Scientist: The target is a TNase-like domain-containing protein from Bacteroidota, possibly just one domain of it.

Target sequence: MQTKANKQILVRPHYEIVKVVDGDGLIVKNIFTNKEEEIRLLGIDAPELKICKKLKNDERELHLPSEFLIELGYRSFNFLKKKAKPKTNITIIQEVKNQQDRFGRTLAYIILPNGKTLNKILIQKGYAKPYNKVYCDELSLYQKLNLKAKRKKKGLYLTTDIF

Starting nanobody, numbered sequentially like the target: QVQLQESGGGVVGPGGSLRLACAFSGRDFSNYAMAWFRQTPGEERDFVAAIDWNGNLTSYGDFVEGRFTITRDNAKNTVNLQMNFLKPEDTADYYCAAKNVRNGLSTDIYWGQGTQVTVSS

The structures are computed rather than measured, so every effect on binding is a prediction.

How does Ala33Leu + Ser106Pro fare in the nanobody?

Colleague: It ranks far lower, with no reliable pose. In the starting design, Ala33 in CDR1 rests against the target's Phe32. Ser106 in CDR3 hydrogen bonds to the target's Glu16 and pairs backbone to backbone with its Lys87. Proline has neither a hydroxyl nor a backbone NH, and leucine may crowd Phe32, so either substitution could be responsible.

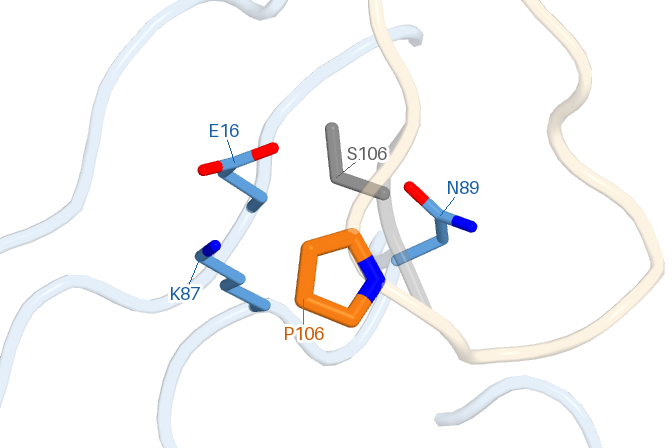
Ser106Pro laid onto the earlier pose near Glu16, Lys87 and Asn89, with the old side chain gray, the new one orange and target residues blue. These views use one predicted model apiece and draw its polar contacts as dashes; the text goes by what most predictions agree on, which may be fewer bonds.

Scientist: What about Ser59Lys + Lys99Arg?

Colleague: That pair is computed to be strongly unfavorable, and its placement is uncertain. Ser59 in CDR2 only grazes the target's His14, whereas Lys99 in CDR3 forms a salt bridge with the target's Glu16 and lies against Ile31 and Phe32. Arginine keeps the charge, but its broad tip may not fit there. The longer side chain at 59 could also be the problem.

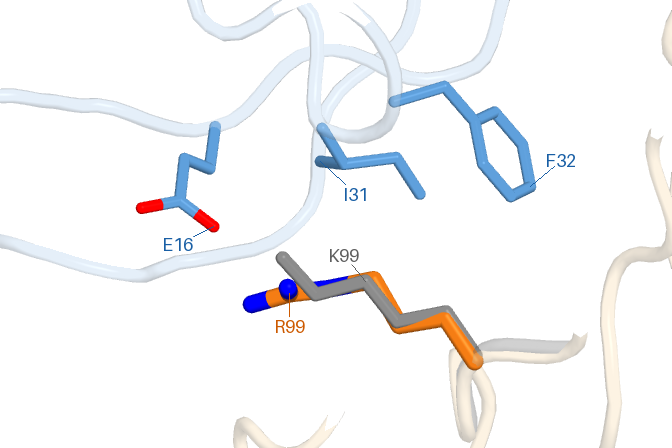
Lys99Arg laid onto the earlier pose beside the target's Glu16, Ile31 and Phe32.

Scientist: And Ala35Arg + Leu105Glu?

Colleague: This design also ranks far lower, without a dependable pose. Ala35 in CDR1 joins the binder's Ala33, Phe37 and Ala50 around the target's Phe32, and a long, charged arginine seems ill suited to that nonpolar pocket. Leu105 in CDR3 lightly brushes the target from Pro86 to Asn89. Its replacement adds another charge, and the two effects can't be separated.

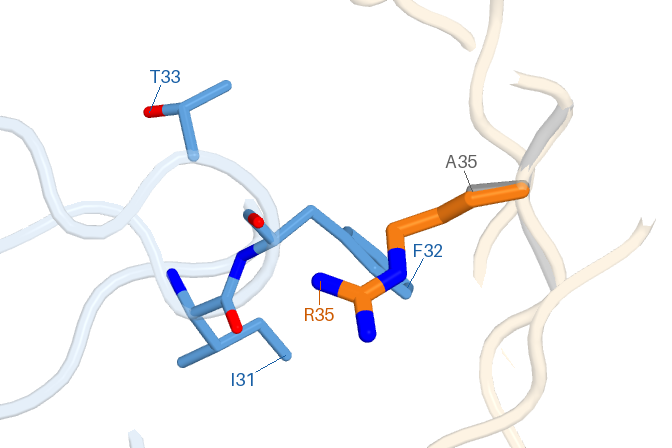
Ala35Arg laid onto the earlier pose near the target's Ile31, Phe32 and Thr33.

Scientist: What happens with Ile51Tyr + Val101Pro?

Colleague: The result is computed to be very unfavorable. Both original residues make only glancing contact, Ile51 in CDR2 with the target's His14 and Val101 in CDR3 with its Ile31 and Asn89. No trustworthy pose emerges, and the old contacts don't explain why. Tyrosine might disturb the nanobody's own packing, or proline might reshape CDR3.

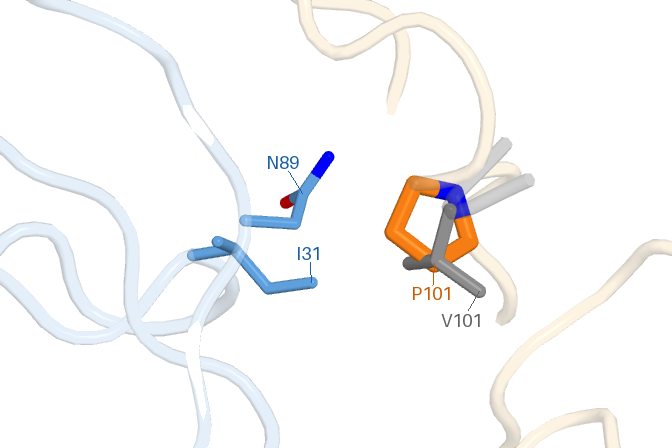
Val101Pro with the target's Ile31 and Asn89.

Scientist: How does Val101Tyr do by itself?

Colleague: It ranks about the same, so the starting sequence remains the working design. Tyrosine reaches much farther than valine, hydrogen bonding to the target's backbone at His14, Tyr15 and Ile90 and lying against His14, Ile31 and Asn89. Its own backbone bonds to Asn89 too. Elsewhere the binder gains some contacts, while its Leu57 loses the target's Val11. New hydrogen bonds may simply repay the cost of displacing water from polar groups.

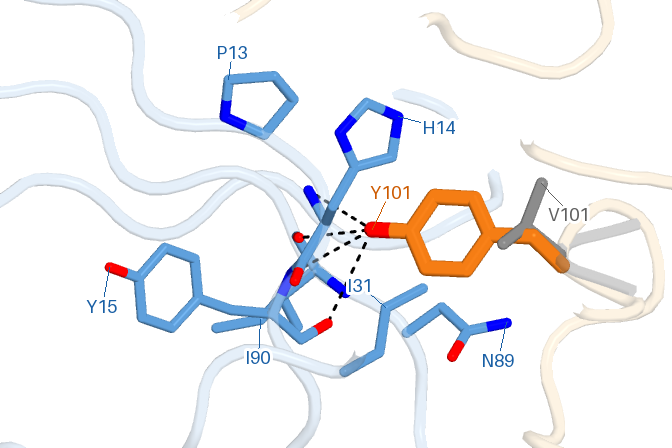
Val101Tyr among the target's Pro13, His14, Tyr15, Ile31, Asn89 and Ile90.

Scientist: What does Gly104Arg do?

Colleague: The ranking is essentially unchanged, and the substitution isn't kept. Gly104 in CDR3 pairs its backbone with the target's Asn89. Arginine gives that up, bonding to the backbone of the target's Pro86 and leaning on Lys87 and Thr88. The binder's Thr107 gains contact with Lys87, but Ser106 loses its bonds to Glu16 and Lys87. It looks like an even trade.

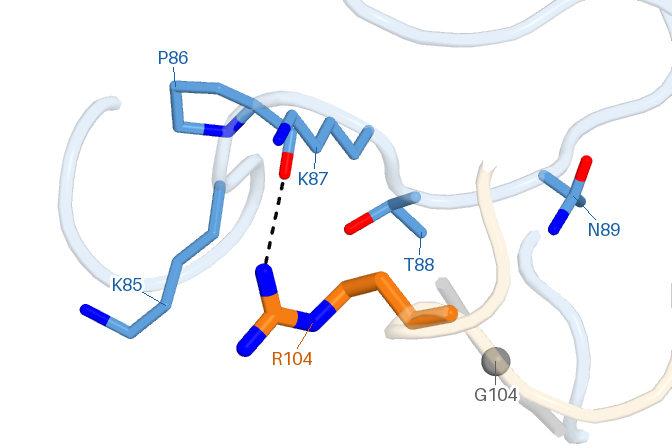
Gly104Arg beside the target's stretch from Lys85 to Asn89.

Scientist: And Leu57Tyr + Val101Ile?

Colleague: This pair ranks higher and becomes the working design. Tyr57 in CDR2 covers the target's Val11 and Pro13, as leucine did, but offers a flat ring, which generally stacks well against proline. Ile101 settles against the target's Asn89, which valine hardly reached. Both plausibly improve the fit, though this comparison can't divide the credit.

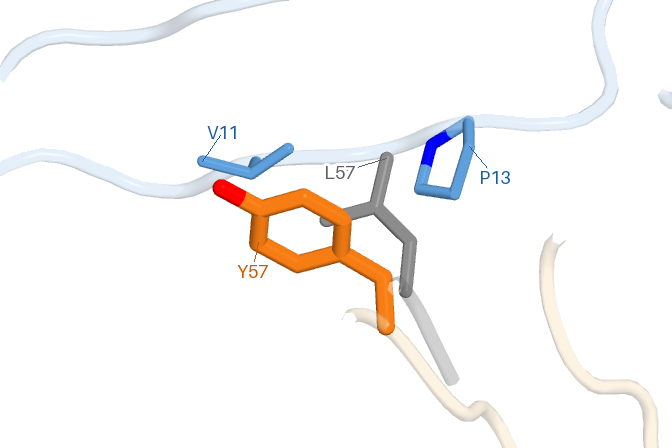
Leu57Tyr with the target's Val11 and Pro13.

Scientist: From there, what about Asn100Phe + Leu105Ile?

Colleague: It ranks lower, and the pose becomes doubtful. Both positions are in CDR3, where Asn100 just skims the target's Asn89 and Leu105 skims Pro86 through Asn89. Such faint contacts don't account for the loss. A bulky ring or a branch close to the backbone may alter the loop's shape.

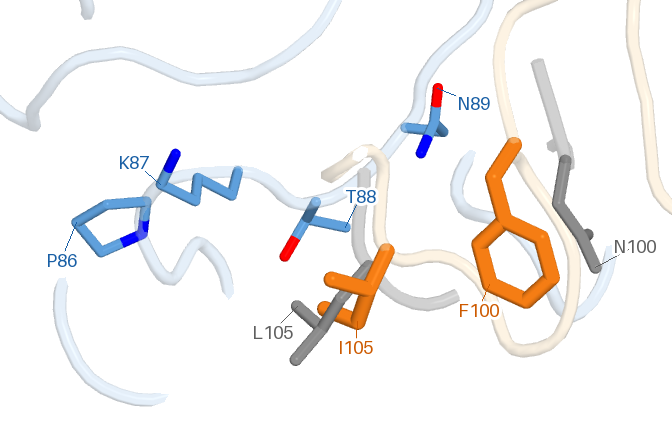
Leu105Ile and Asn100Phe near the target's Pro86, Lys87, Thr88 and Asn89.

Scientist: How does Asp52Asn + Asn103Gly compare?

Colleague: It is computed to be favorable, and both substitutions enter the working design. In CDR2, Asn52 keeps aspartate's hydrogen bond to the target's His14, drops the charge and adds contact with Pro13. In CDR3, Asn103 had no consistent contact, while Gly103 bonds through its backbone to the target's Asn89, perhaps because glycine can turn more freely. Meanwhile the binder's Tyr57 trades Val11 for His14, and Ile101 loses its packing against Asn89. The gain belongs to the pair.

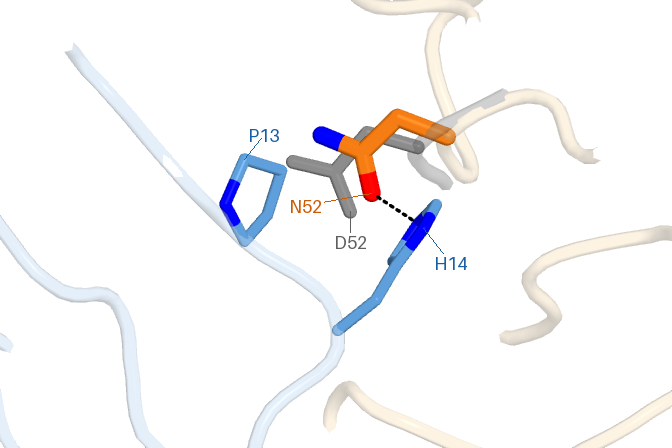
Asp52Asn beside the target's Pro13 and His14.

Scientist: What comes of Tyr57Leu + Leu105Glu?

Colleague: That design ranks lower. Leu57 still meets the target's Pro13 but not His14, and Glu105 makes no lasting contact. The binder's Lys99 loses its salt bridge to Glu16, Gly103 its bond to Asn89, and Ala33 its contact with His14. New contacts from the binder's Ser59 and Ile101 apparently don't compensate. Either substitution could drive this rearrangement.

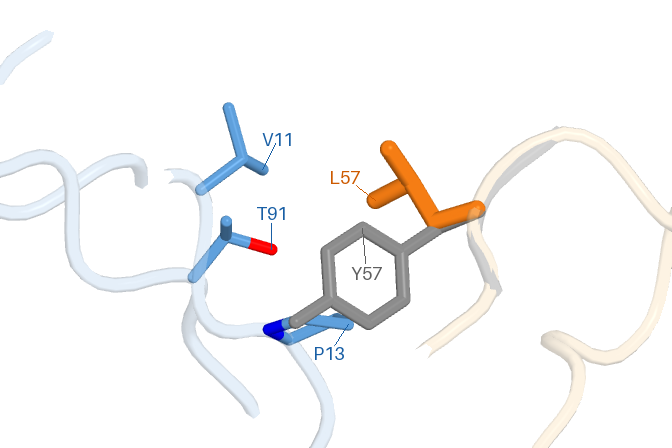
Tyr57Leu near the target's Val11, Pro13 and Thr91, with the old binder laid onto the new pose.

Scientist: And Lys99Leu + Leu105Asn?

Colleague: The combination is computed to be highly unfavorable, with no convincing pose. Leucine at 99 could in principle touch the target's Ile31 and Phe32, but it cannot form a salt bridge with Glu16. Since arginine there also appeared in a much poorer design, lysine's slender shape may matter along with its charge. Neither is isolated, though, and here position 105 also turns polar.

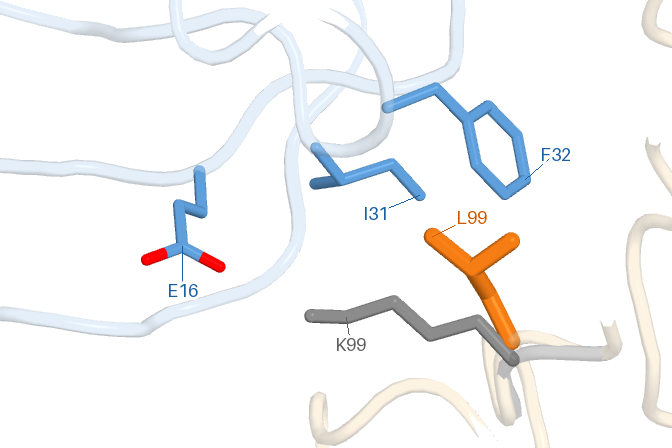
Lys99Leu laid onto the earlier pose beside the target's Glu16, Ile31 and Phe32.

Scientist: What about Ser106Phe alone?

Colleague: It ranks far lower. Serine fits against the target's Glu16 and Lys87, hydrogen bonding to the first and pairing with the backbone of the second. With phenylalanine the complex has no reliable arrangement. The likely explanation is that a large ring without a hydroxyl can't occupy this tight, polar spot.

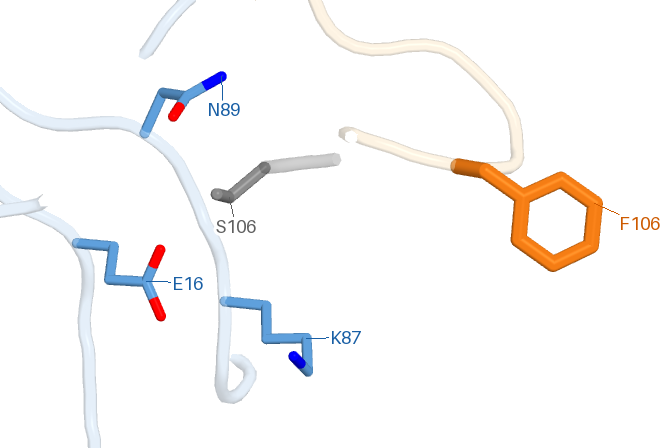
Ser106Phe laid onto the earlier pose near the target's Glu16, Lys87 and Asn89.

Scientist: How about Tyr57Pro + Ser106Gly?

Colleague: This one ranks much lower as well, and its pose is unresolved. Proline removes the aromatic ring covering the target's Pro13 and His14 and constrains the CDR2 backbone. Glycine can't crowd anything, but like proline and phenylalanine at 106, it lacks the hydroxyl for the target's Glu16. That fits a role for the hydroxyl, although the change at 57 might suffice.

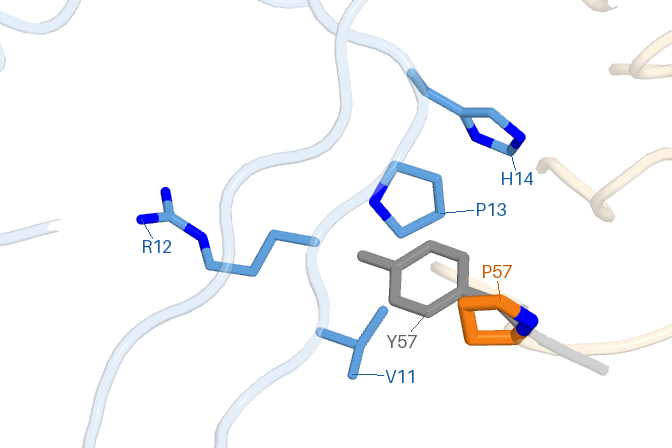
Tyr57Pro laid onto the earlier pose near the target's Val11, Arg12, Pro13 and His14.

Scientist: What is the outcome for Ile51Asn + Leu105Phe?

Colleague: It is computed to be strongly unfavorable. Asn51 grazes the target's His14 just as isoleucine did, and Phe105 actually gains packing against its Lys87, so the contacts don't explain the drop. Position 51 usually faces into a nanobody's core, where a polar residue could unsettle CDR2, but that is an inference and Phe105 may contribute.

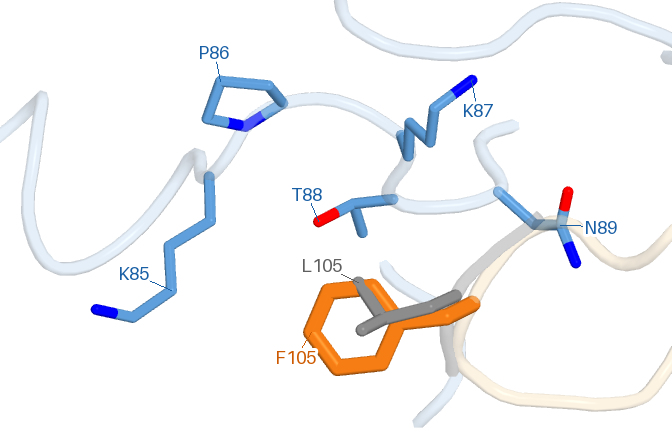
Leu105Phe beside the target's stretch from Lys85 to Asn89.

Scientist: And Gly104Tyr?

Colleague: It ranks higher and joins the working design. Tyrosine preserves glycine's backbone pairing with the target's Asn89 and lays its ring against Thr88 and Pro113. Arginine at this position, in an earlier background, gained contacts but surrendered that pairing. Added bulk seems to help when it reaches new surface while leaving the backbone bonds in place.

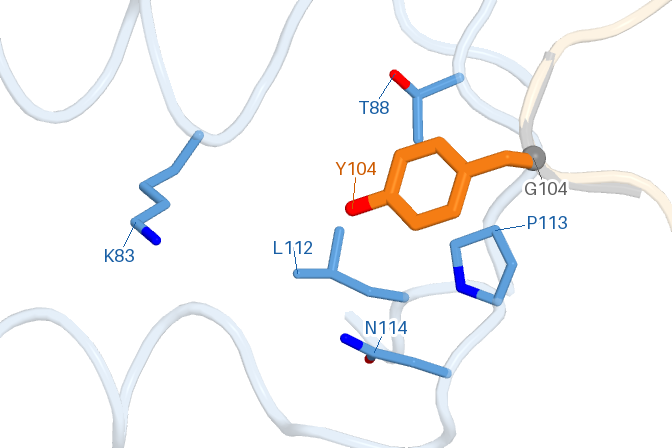
Gly104Tyr among the target's Lys83, Thr88, Leu112, Pro113 and Asn114.

Scientist: What does Tyr57Leu do on its own?

Colleague: It ranks far lower, so tyrosine stays. Leucine touches the target's Val11 and Pro13 instead of Pro13 and His14, and the binder's Asn52 also loses its packing against His14. This isolates position 57 and suggests that, in this background, the ring helps seat CDR2 on that target loop.

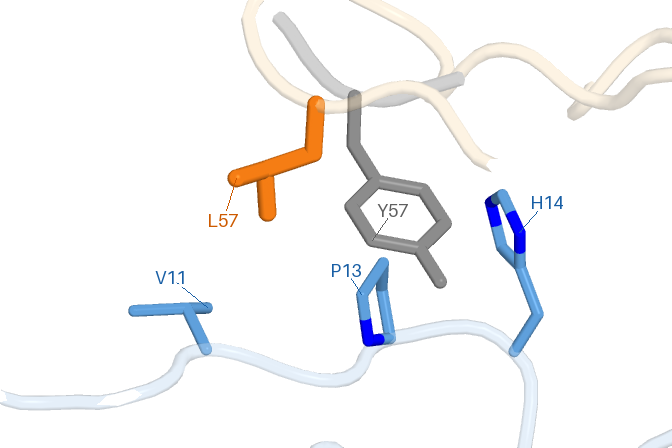
Tyr57Leu with the target's Val11, Pro13 and His14.

Scientist: Which design is best overall?

Colleague: The one carrying Asp52Asn + Leu57Tyr + Val101Ile + Asn103Gly + Gly104Tyr. It ranks far higher than the start, with a confidently predicted interface.

Final sequence: QVQLQESGGGVVGPGGSLRLACAFSGRDFSNYAMAWFRQTPGEERDFVAAINWNGNYTSYGDFVEGRFTITRDNAKNTVNLQMNFLKPEDTADYYCAAKNIRGYLSTDIYWGQGTQVTVSS

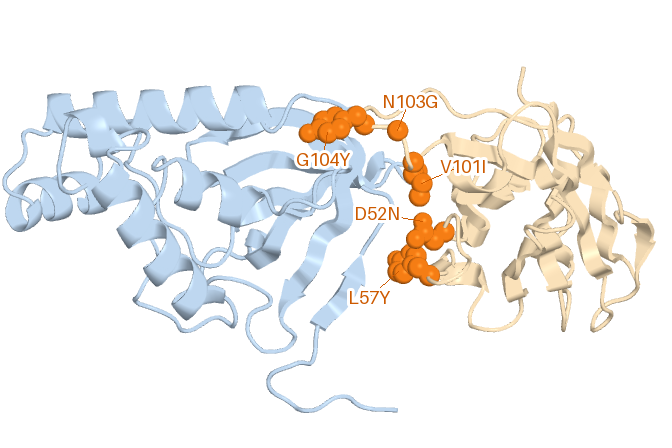
The whole final complex, with the target pale blue, the binder pale orange and side chains that differ from the start as orange spheres.

Scientist: So what does this target want from a binder?

Colleague: The predictions favor a nonpolar pocket for the target's Phe32, made from the binder's small Ala33, Ala35 and Ala50 and aromatic Phe37 and Phe47. Lys99 lies against the target's Ile31 and Phe32, though its salt bridge to Glu16 is absent from the final model. At the target's Pro13 and His14, they favor an aromatic Tyr57 alongside a hydrogen-bonding Asn52.

Along the target's strand from Lys87 to Asn89, they favor backbone bonds from CDR3, with a flexible Gly103, a Tyr104 whose ring reaches Thr88 and Pro113, and a small Ser106 that also bonds to Glu16. Asn52, Ile101 and Gly103 are supported only as members of pairs.

The clearest things to avoid are leucine in place of Tyr57 and a bulky ring at 106. Paired substitutions also argue, less directly, against crowding the Phe32 pocket, putting proline in these loops, or replacing Ile51, Lys99 or Leu105. Extra contacts appear most useful when the existing backbone pairing survives.